The target was the DUF4878 domain-containing protein from Methanofollis fontis.

Target sequence (possibly one domain of the protein): MNEDAIWDLLSADAQSKESKDSIYNTIYGIYSQGTKPYDYEITNIDETGAKAIVYVSIKSKVQGYKITSDLEVPFVFEDETWKIDDFVVLI

Starting nanobody, numbered sequentially along the chain: QVQLQESGGGLVQAGGSLRLSCAASGNLYGVYLMGWYRQAPGKEREFVAGIRRSGTRQYADSVKGRFTISRDNAKNTVYLQMNSLKPEDTAVYYCAVITFDRELPRFIDDYWGQGTQVTVSS

A model of the two together, with the target as the first chain:
């Protein structure tokens, strides 16, 4: 796990609501359930100016069966790149 | 402590629809997922669908495209719209609330409803 890389993907606003430790602990706690992502698909992007919502469908294996998770991930354009504008949506 | 109140089960013909409801009350601190599991006779309880605190919707592949989970945040209620029902969907459906504490971190508690019977006849 590379918490520094994840941290750098967050917007300044998202970073103001988190710490590197809180992100690491949250991701680690969730992965300890044995959910294993194996594929994803971007199903839609709703972009308006410097903001976007990326719709992602993630396929995972959980203890011998498969699930699909449909996420709406907010992005903001800052520092010449697109950043995730809310870490909580990944939880 | 979380209390769950389920409704909406019953008997329906194959191809039909049902809508399940689950209202949650009590201490909702740390809710991670509200959703539905099901258990048919002689089988293990399996995940059906759930909605995360963030709004992320999750579905077992066996129901994806036929079932839709939704939430009314004002009522702390989740709904499972079940369309195109098949005899193999026959089971007791259990509402579940799963909590996660980010400070620990770990999953702490699971709360379960009493279950509602869904029977799909041909």

All structures and binding effects described here were computed, and none was measured.

## Step 1: R57Q and R102K

Carrying R57Q and R102K, the binder was predicted to bind far more weakly than the parent sequence, meaning the best design so far. In CDR2, R57 had made a backbone-to-backbone hydrogen bond with target D70. In CDR3, R102 had formed a salt bridge with target E18, hydrogen-bonded to T26 and rested against I91. Lysine keeps the charge but lacks arginine's flat, hydrogen-bonding guanidinium group, while glutamine is neutral. The variant could not be placed reliably on the target, and both changes were dropped.

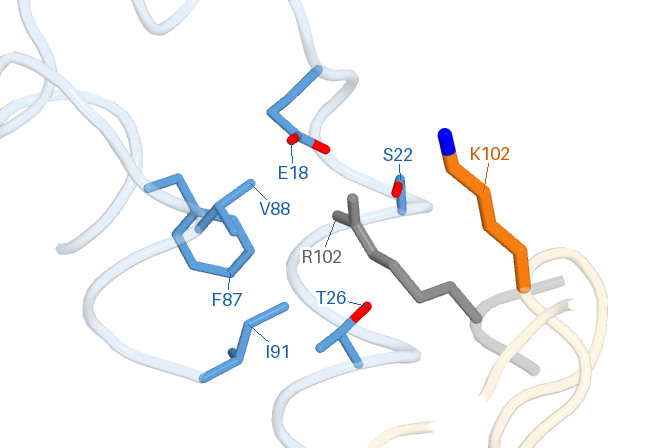
R102K near target E18, S22, T26 and I91, with the old side chain gray, the new one orange and target residues blue. Each close-up shows one of several predicted models, with close polar atoms joined by dashes; some don't hold up in repeat predictions, and the text doesn't count them.

## Step 2: R57S

R57S alone seemed to diminish predicted affinity greatly. No dependable complex emerged, although serine could in principle make the same backbone bond to target D70. The arginine side chain therefore appeared to matter, perhaps because its positive charge suited the acidic target residues D70 and E72 nearby. R57 was retained.

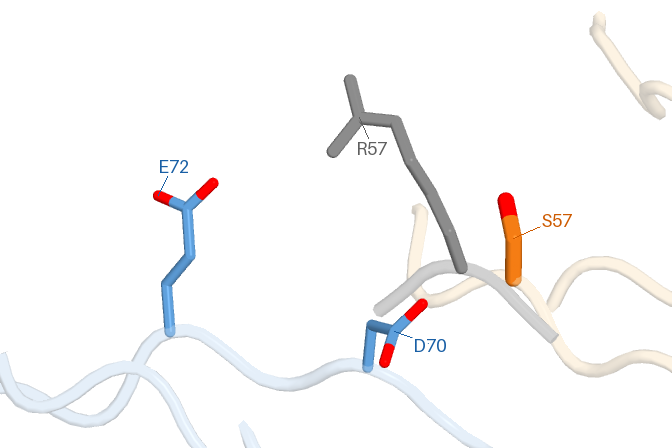
R57S beside target D70 and E72.

## Step 3: T56I

Scoring T56I suggested better binding to the target. In CDR2, threonine had lain against target L71, and isoleucine kept that contact while also reaching L90. Both side chains branch at the beta carbon, but isoleucine replaces the hydroxyl with a larger hydrocarbon group, which probably suited the leucines better. T56I entered the parent sequence.

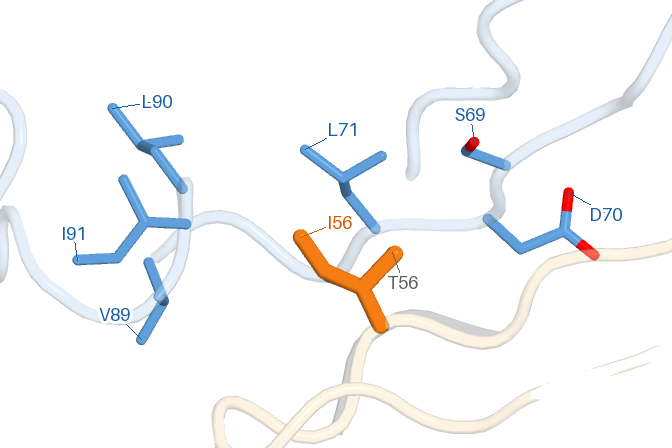
T56I among target L71, V89, L90 and I91.

## Step 4: F100R

With F100R, predicted binding went down sharply. The CDR3 phenylalanine had sat on G29 and I30 in a target helix. Because glycine has no side chain, it leaves room for a flat ring to approach the helix closely, and a flexible, charged arginine was probably a poor substitute. The variant's placement was uncertain, and F100 stayed.

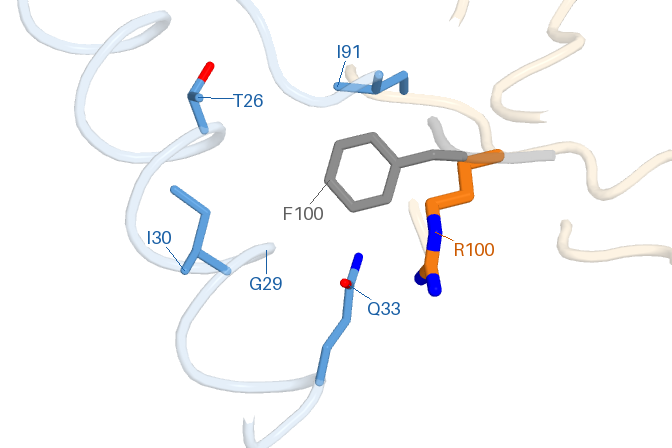
F100R near target T26, G29 and I30.

## Step 5: G30S and Q58D

Carrying G30S and Q58D, the binder showed improved predicted binding over the parent sequence. Binder position 30, in CDR1, made no lasting contact with the target as either glycine or serine. In CDR2, the shorter D58 preserved the glutamine's hydrogen bond to target S69 but no longer packed against that residue.

The neighboring contacts rearranged. Binder Y32 gained packing against target I91 and a hydrogen bond to its backbone. Binder R52 switched its hydrogen bond from that backbone to target Y31, and binder R102 lost its packing against I91. This arrangement may explain the gain, but neither change was tested alone. Both were carried forward.

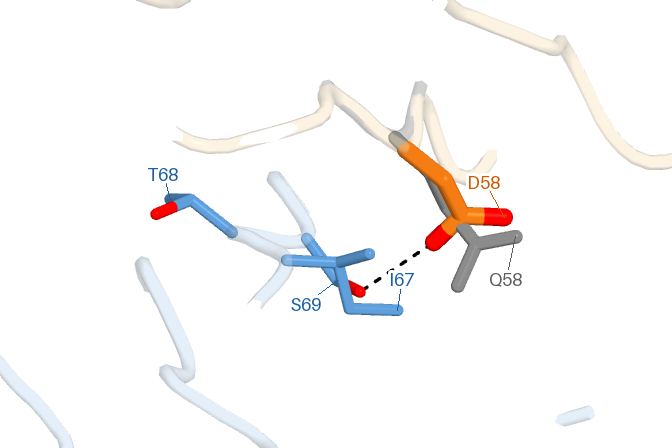
Q58D beside target I67, T68 and S69.

## Step 6: Y59E and F100W

Y59E with F100W seemed to diminish predicted affinity. In CDR2, E59 kept the tyrosine's backbone bond to target T68 but put a negative charge near target D70, where repulsion would be expected. The bulkier W100 only grazed target I30, whereas phenylalanine had covered both G29 and I30. Binder R102 and F107 also lost their packing against target T26 and I30, respectively. Either charge or poor fit could have been responsible, and neither change was kept.

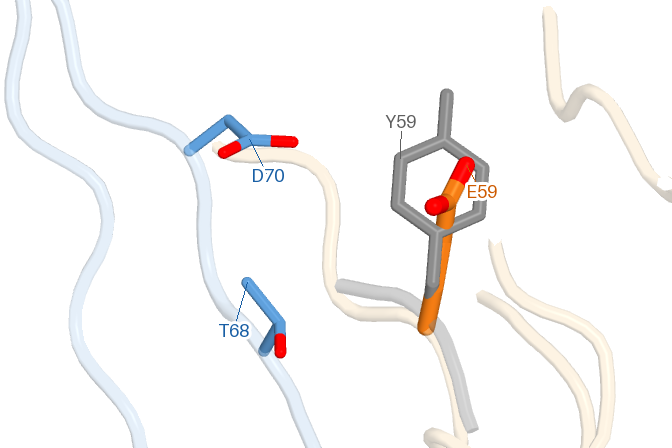
Y59E near target T68 and D70.

## Step 7: D109G

Scoring D109G suggested essentially unchanged binding. This CDR3 position had no consistent contact with the target before or after, so removing a charge and adding flexibility there apparently mattered little. The parent sequence kept D109.

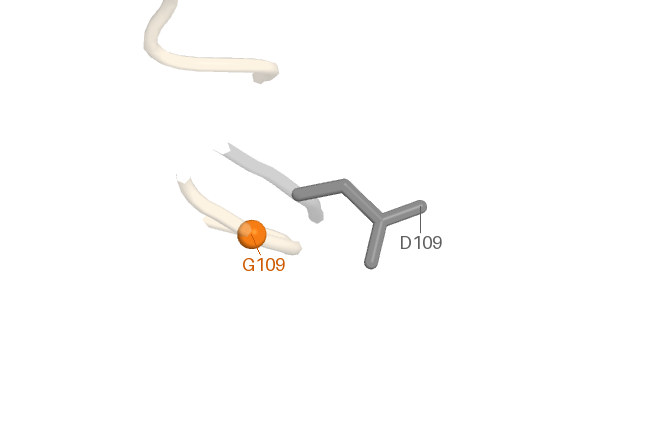
D109G, with no target residue close enough to be drawn.

## Step 8: R52W

With R52W, predicted binding fell steeply. The CDR2 arginine had hydrogen-bonded to target Y31, and the tryptophan variant yielded no trustworthy complex. A broad, rigid ring may have been unable to fit where a slender chain had delivered a polar tip. The change was discarded.

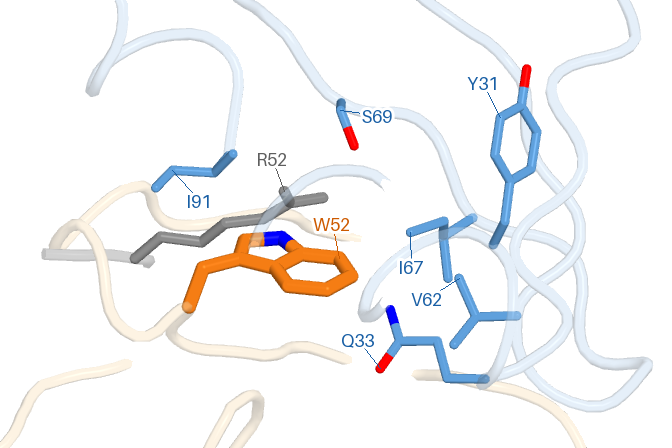
R52W near target Y31, S69 and I91.

## Step 9: R57Y and F100P

Carrying R57Y and F100P, the binder was severely impaired in predicted binding. In the parent sequence, R57 now showed a salt bridge to target E72 alongside its backbone bond to D70, and tyrosine could not supply that charge. Proline removed the ring that covered target G29 and I30 and would also constrain the CDR3 backbone. Either could account for the lack of a well-defined complex, and both were dropped.

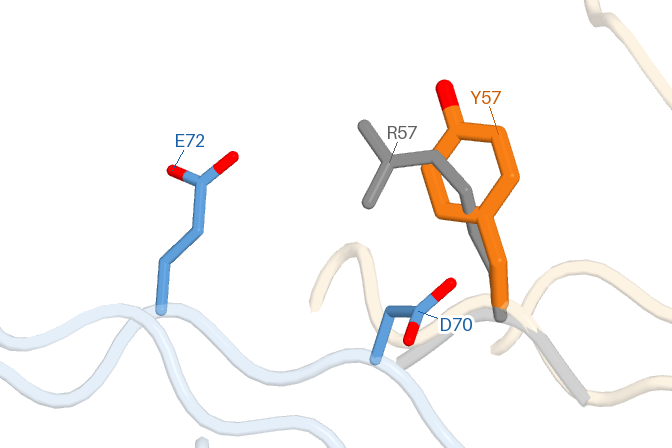
R57Y beside target D70 and E72.

## Step 10: I56N and F107M

I56N with F107M seemed to reduce predicted affinity drastically. I56 had nestled against target L71, L90 and I91, a nonpolar patch unlikely to welcome asparagine's amide. In CDR3, F107 had lain against target I30 and Q33, and methionine offered a flexible chain in place of its flat ring. The variant's position on the target was unresolved, so the cost could not be divided between the changes. Neither was adopted.

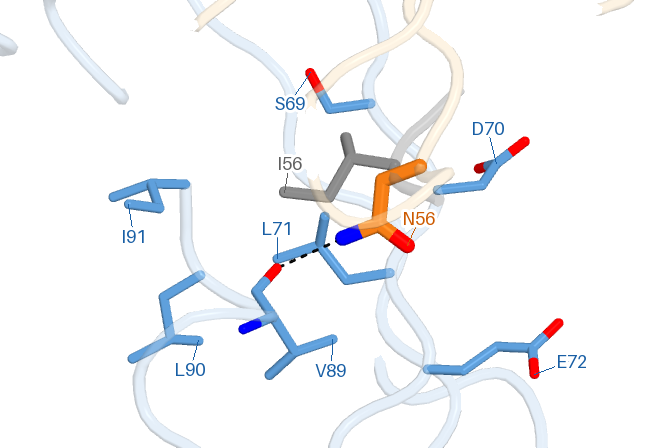
I56N among target L71, L90 and I91.

## Step 11: R52W and S54Y

Scoring R52W with S54Y suggested much poorer binding. R52 had bonded to target Y31, and the small S54, also in CDR2, had touched target V89. No reliable complex was obtained with the larger rings. Since R52W had been very damaging alone, this step revealed little about tyrosine at position 54. The parent sequence stood.

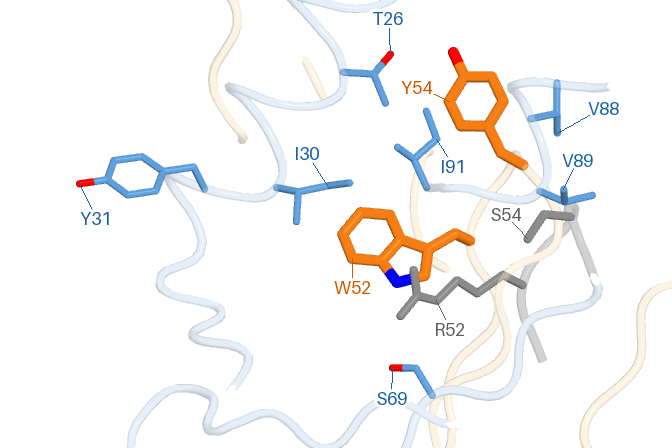
S54Y and R52W near target Y31, V88, V89 and I91.

## Step 12: Y32M and I56L

With Y32M and I56L, predicted binding dropped a long way. In CDR1, Y32 had packed against target I30 and I91 and hydrogen-bonded to the I91 backbone. Methionine has neither its ring nor its hydroxyl. Leucine kept position 56 nonpolar but moved the branch point, possibly spoiling the fit to target L71, L90 and I91. With no credible placement and no separate tests, the cause remained open. Both changes were set aside.

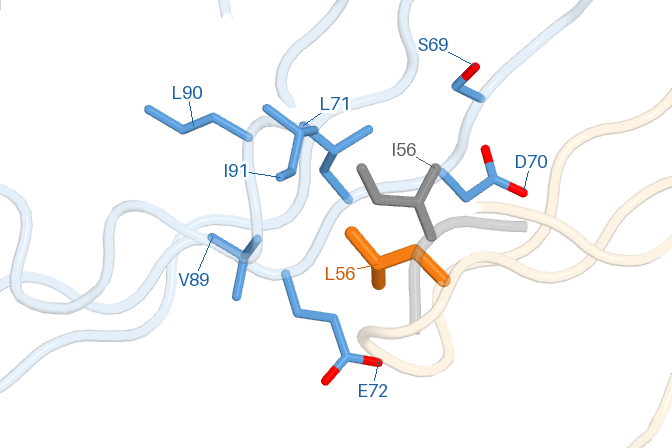
I56L against target L71, L90 and I91.

## Step 13: Y32H and R102N

Carrying Y32H and R102N, the binder was predicted to bind less well than the parent sequence. The smaller H32 merely brushed target I30 and I91 and lacked the tyrosine's hydrogen bond. R102 had made a salt bridge to target E18, hydrogen-bonded to S22 and T26, and leaned on T26, while the short, neutral N102 held none of these contacts. Lost reach at both positions was a plausible explanation, and the pair was dropped.

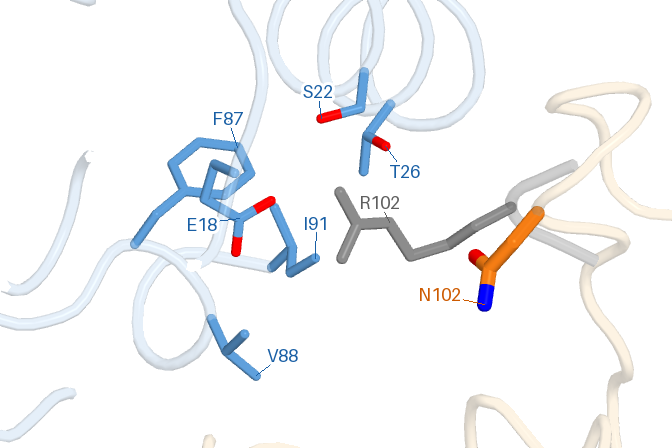
R102N near target E18, S22 and T26.

## Step 14: Y32R and R57K

Y32R with R57K seemed to diminish predicted affinity severely. R32 made only glancing contact with target I30 and I91. K57 retained the backbone bond to target D70 but lost the salt bridge to E72, so in this variant a positive charge alone did not reproduce arginine's contacts. Elsewhere, binder R52 lost its bond to target Y31, binder F100 its packing on target I30, and binder R102 its packing on target T26. The interface appeared to loosen well beyond the changed positions, and neither change was retained.

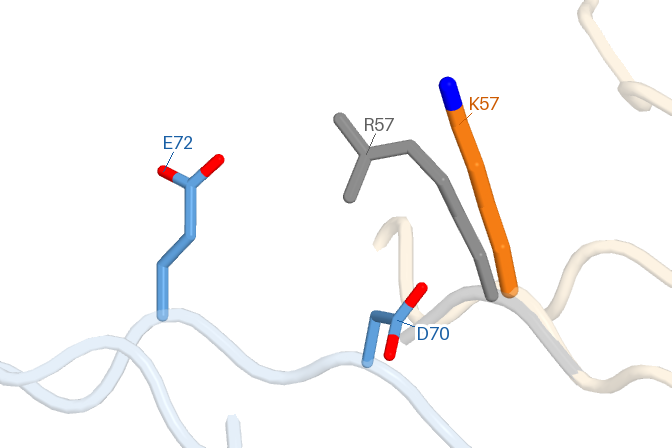
R57K beside target D70 and E72.

## Step 15: G55D and F100S

Scoring G55D with F100S suggested far poorer binding, and the complex could not be modelled with confidence. G55, in CDR2, had just skimmed target D70, so aspartate may have brought like charges together as well as restricting the loop. Serine at position 100 removed the nonpolar surface that had covered target G29 and I30. Either change could have been costly, and both were discarded.

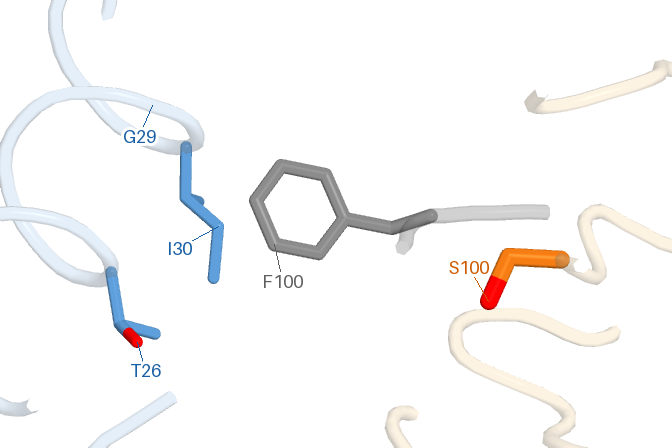
F100S, laid onto the parent sequence's pose, near target T26, G29 and I30.

## Step 16: S54F

With S54F, predicted binding went up. Serine had touched target V89, whereas the phenylalanine ring settled against V88. Binder I56 added a contact with target V89, although binder Y32 lost its packing against target I91. Fuller coverage of the target's nonpolar C-terminal stretch probably outweighed that loss. S54F joined the parent sequence.

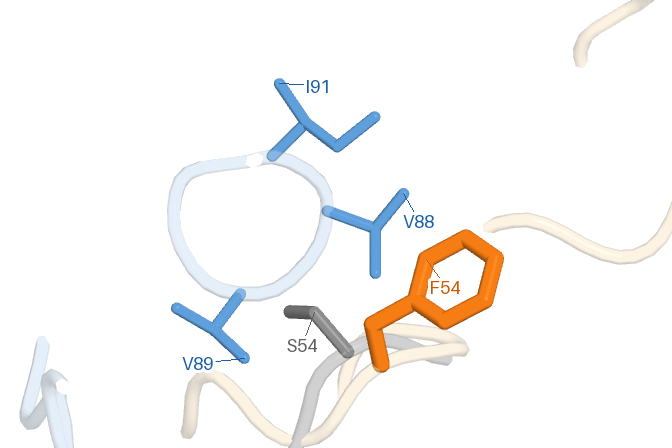
S54F near target V88, V89 and I91.

## Step 17: I56F and Y59F

Carrying I56F and Y59F, the binder was greatly impaired in predicted binding, and it shifted on the target. I56 had fitted against target L71, V89, L90 and I91, but F56 retained only L71. F59 preserved the backbone bond to target T68. Binder F54 gained contacts with target T26 and F87, and binder D58 with target I67, while binder R102 lost its hydrogen bond to target T26. An oversized ring at position 56 may have displaced the binder, though the missing hydroxyl at 59 could also have contributed. Neither change was kept.

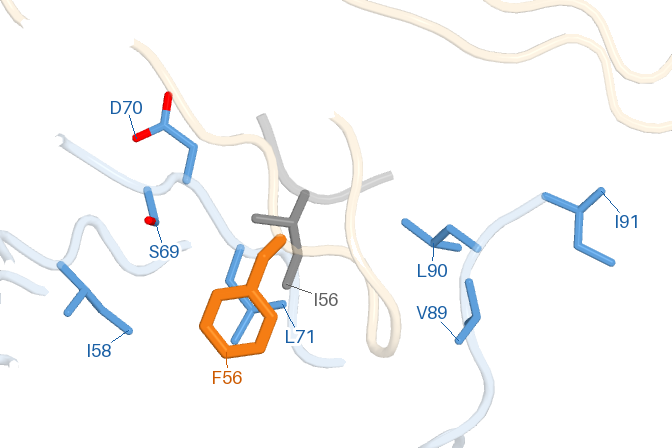
I56F among target L71, V89, L90 and I91.

## The resulting design

The best design came from step 16 and carried G30S, S54F, T56I and Q58D. It was predicted to bind far better than the starting nanobody, with a confidently modelled interface.

Final sequence: QVQLQESGGGLVQAGGSLRLSCAASGNLYSVYLMGWYRQAPGKEREFVAGIRRFGIRDYADSVKGRFTISRDNAKNTVYLQMNSLKPEDTAVYYCAVITFDRELPRFIDDYWGQGTQVTVSS

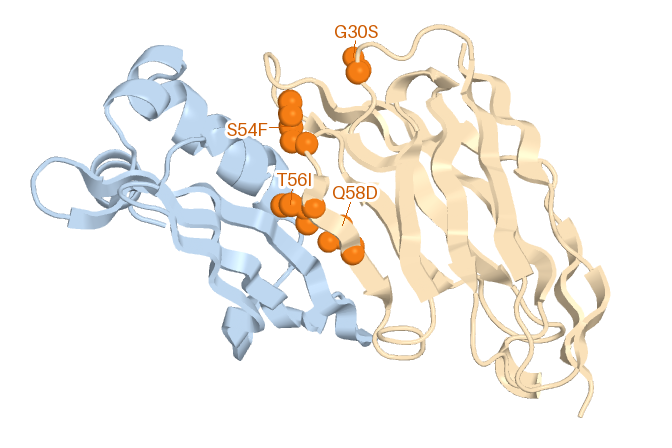
The whole final complex, with the target pale blue, the binder pale orange and the side chains that differ from the start as orange spheres.

## What the predictions favored

The predictions favored nonpolar side chains of the right shape against the target's C-terminal stretch. Isoleucine at binder position 56 covered target L71 and V89 through I91, and phenylalanine at 54 covered V88. Each improved predicted binding on its own.

Along the target strand, the binder paired through the backbones of R57, Y59 and D61 with target D70, T68 and K66. Binder D58 hydrogen-bonded to target S69. The framework also took part, with binder F47 against target Y65 and I67, and binder K64 forming a salt bridge to target D70.

Around target I30, the favored design kept aromatic rings at binder Y32, F100 and F107. It also kept arginine at 52 for target Y31, at 57 beside target D70 and E72, and at 102 for target E18, S22 and T26. Single changes supported R52, R57 and F100, while the evidence for Y32, R102 and F107 came only from paired changes.

The predictions argued against a bulky ring at 52, loss of arginine at 57 and a charge at 100. More tentatively, they disfavored polar or differently shaped side chains at 56, and acidic ones at 55 or 59 near target D70.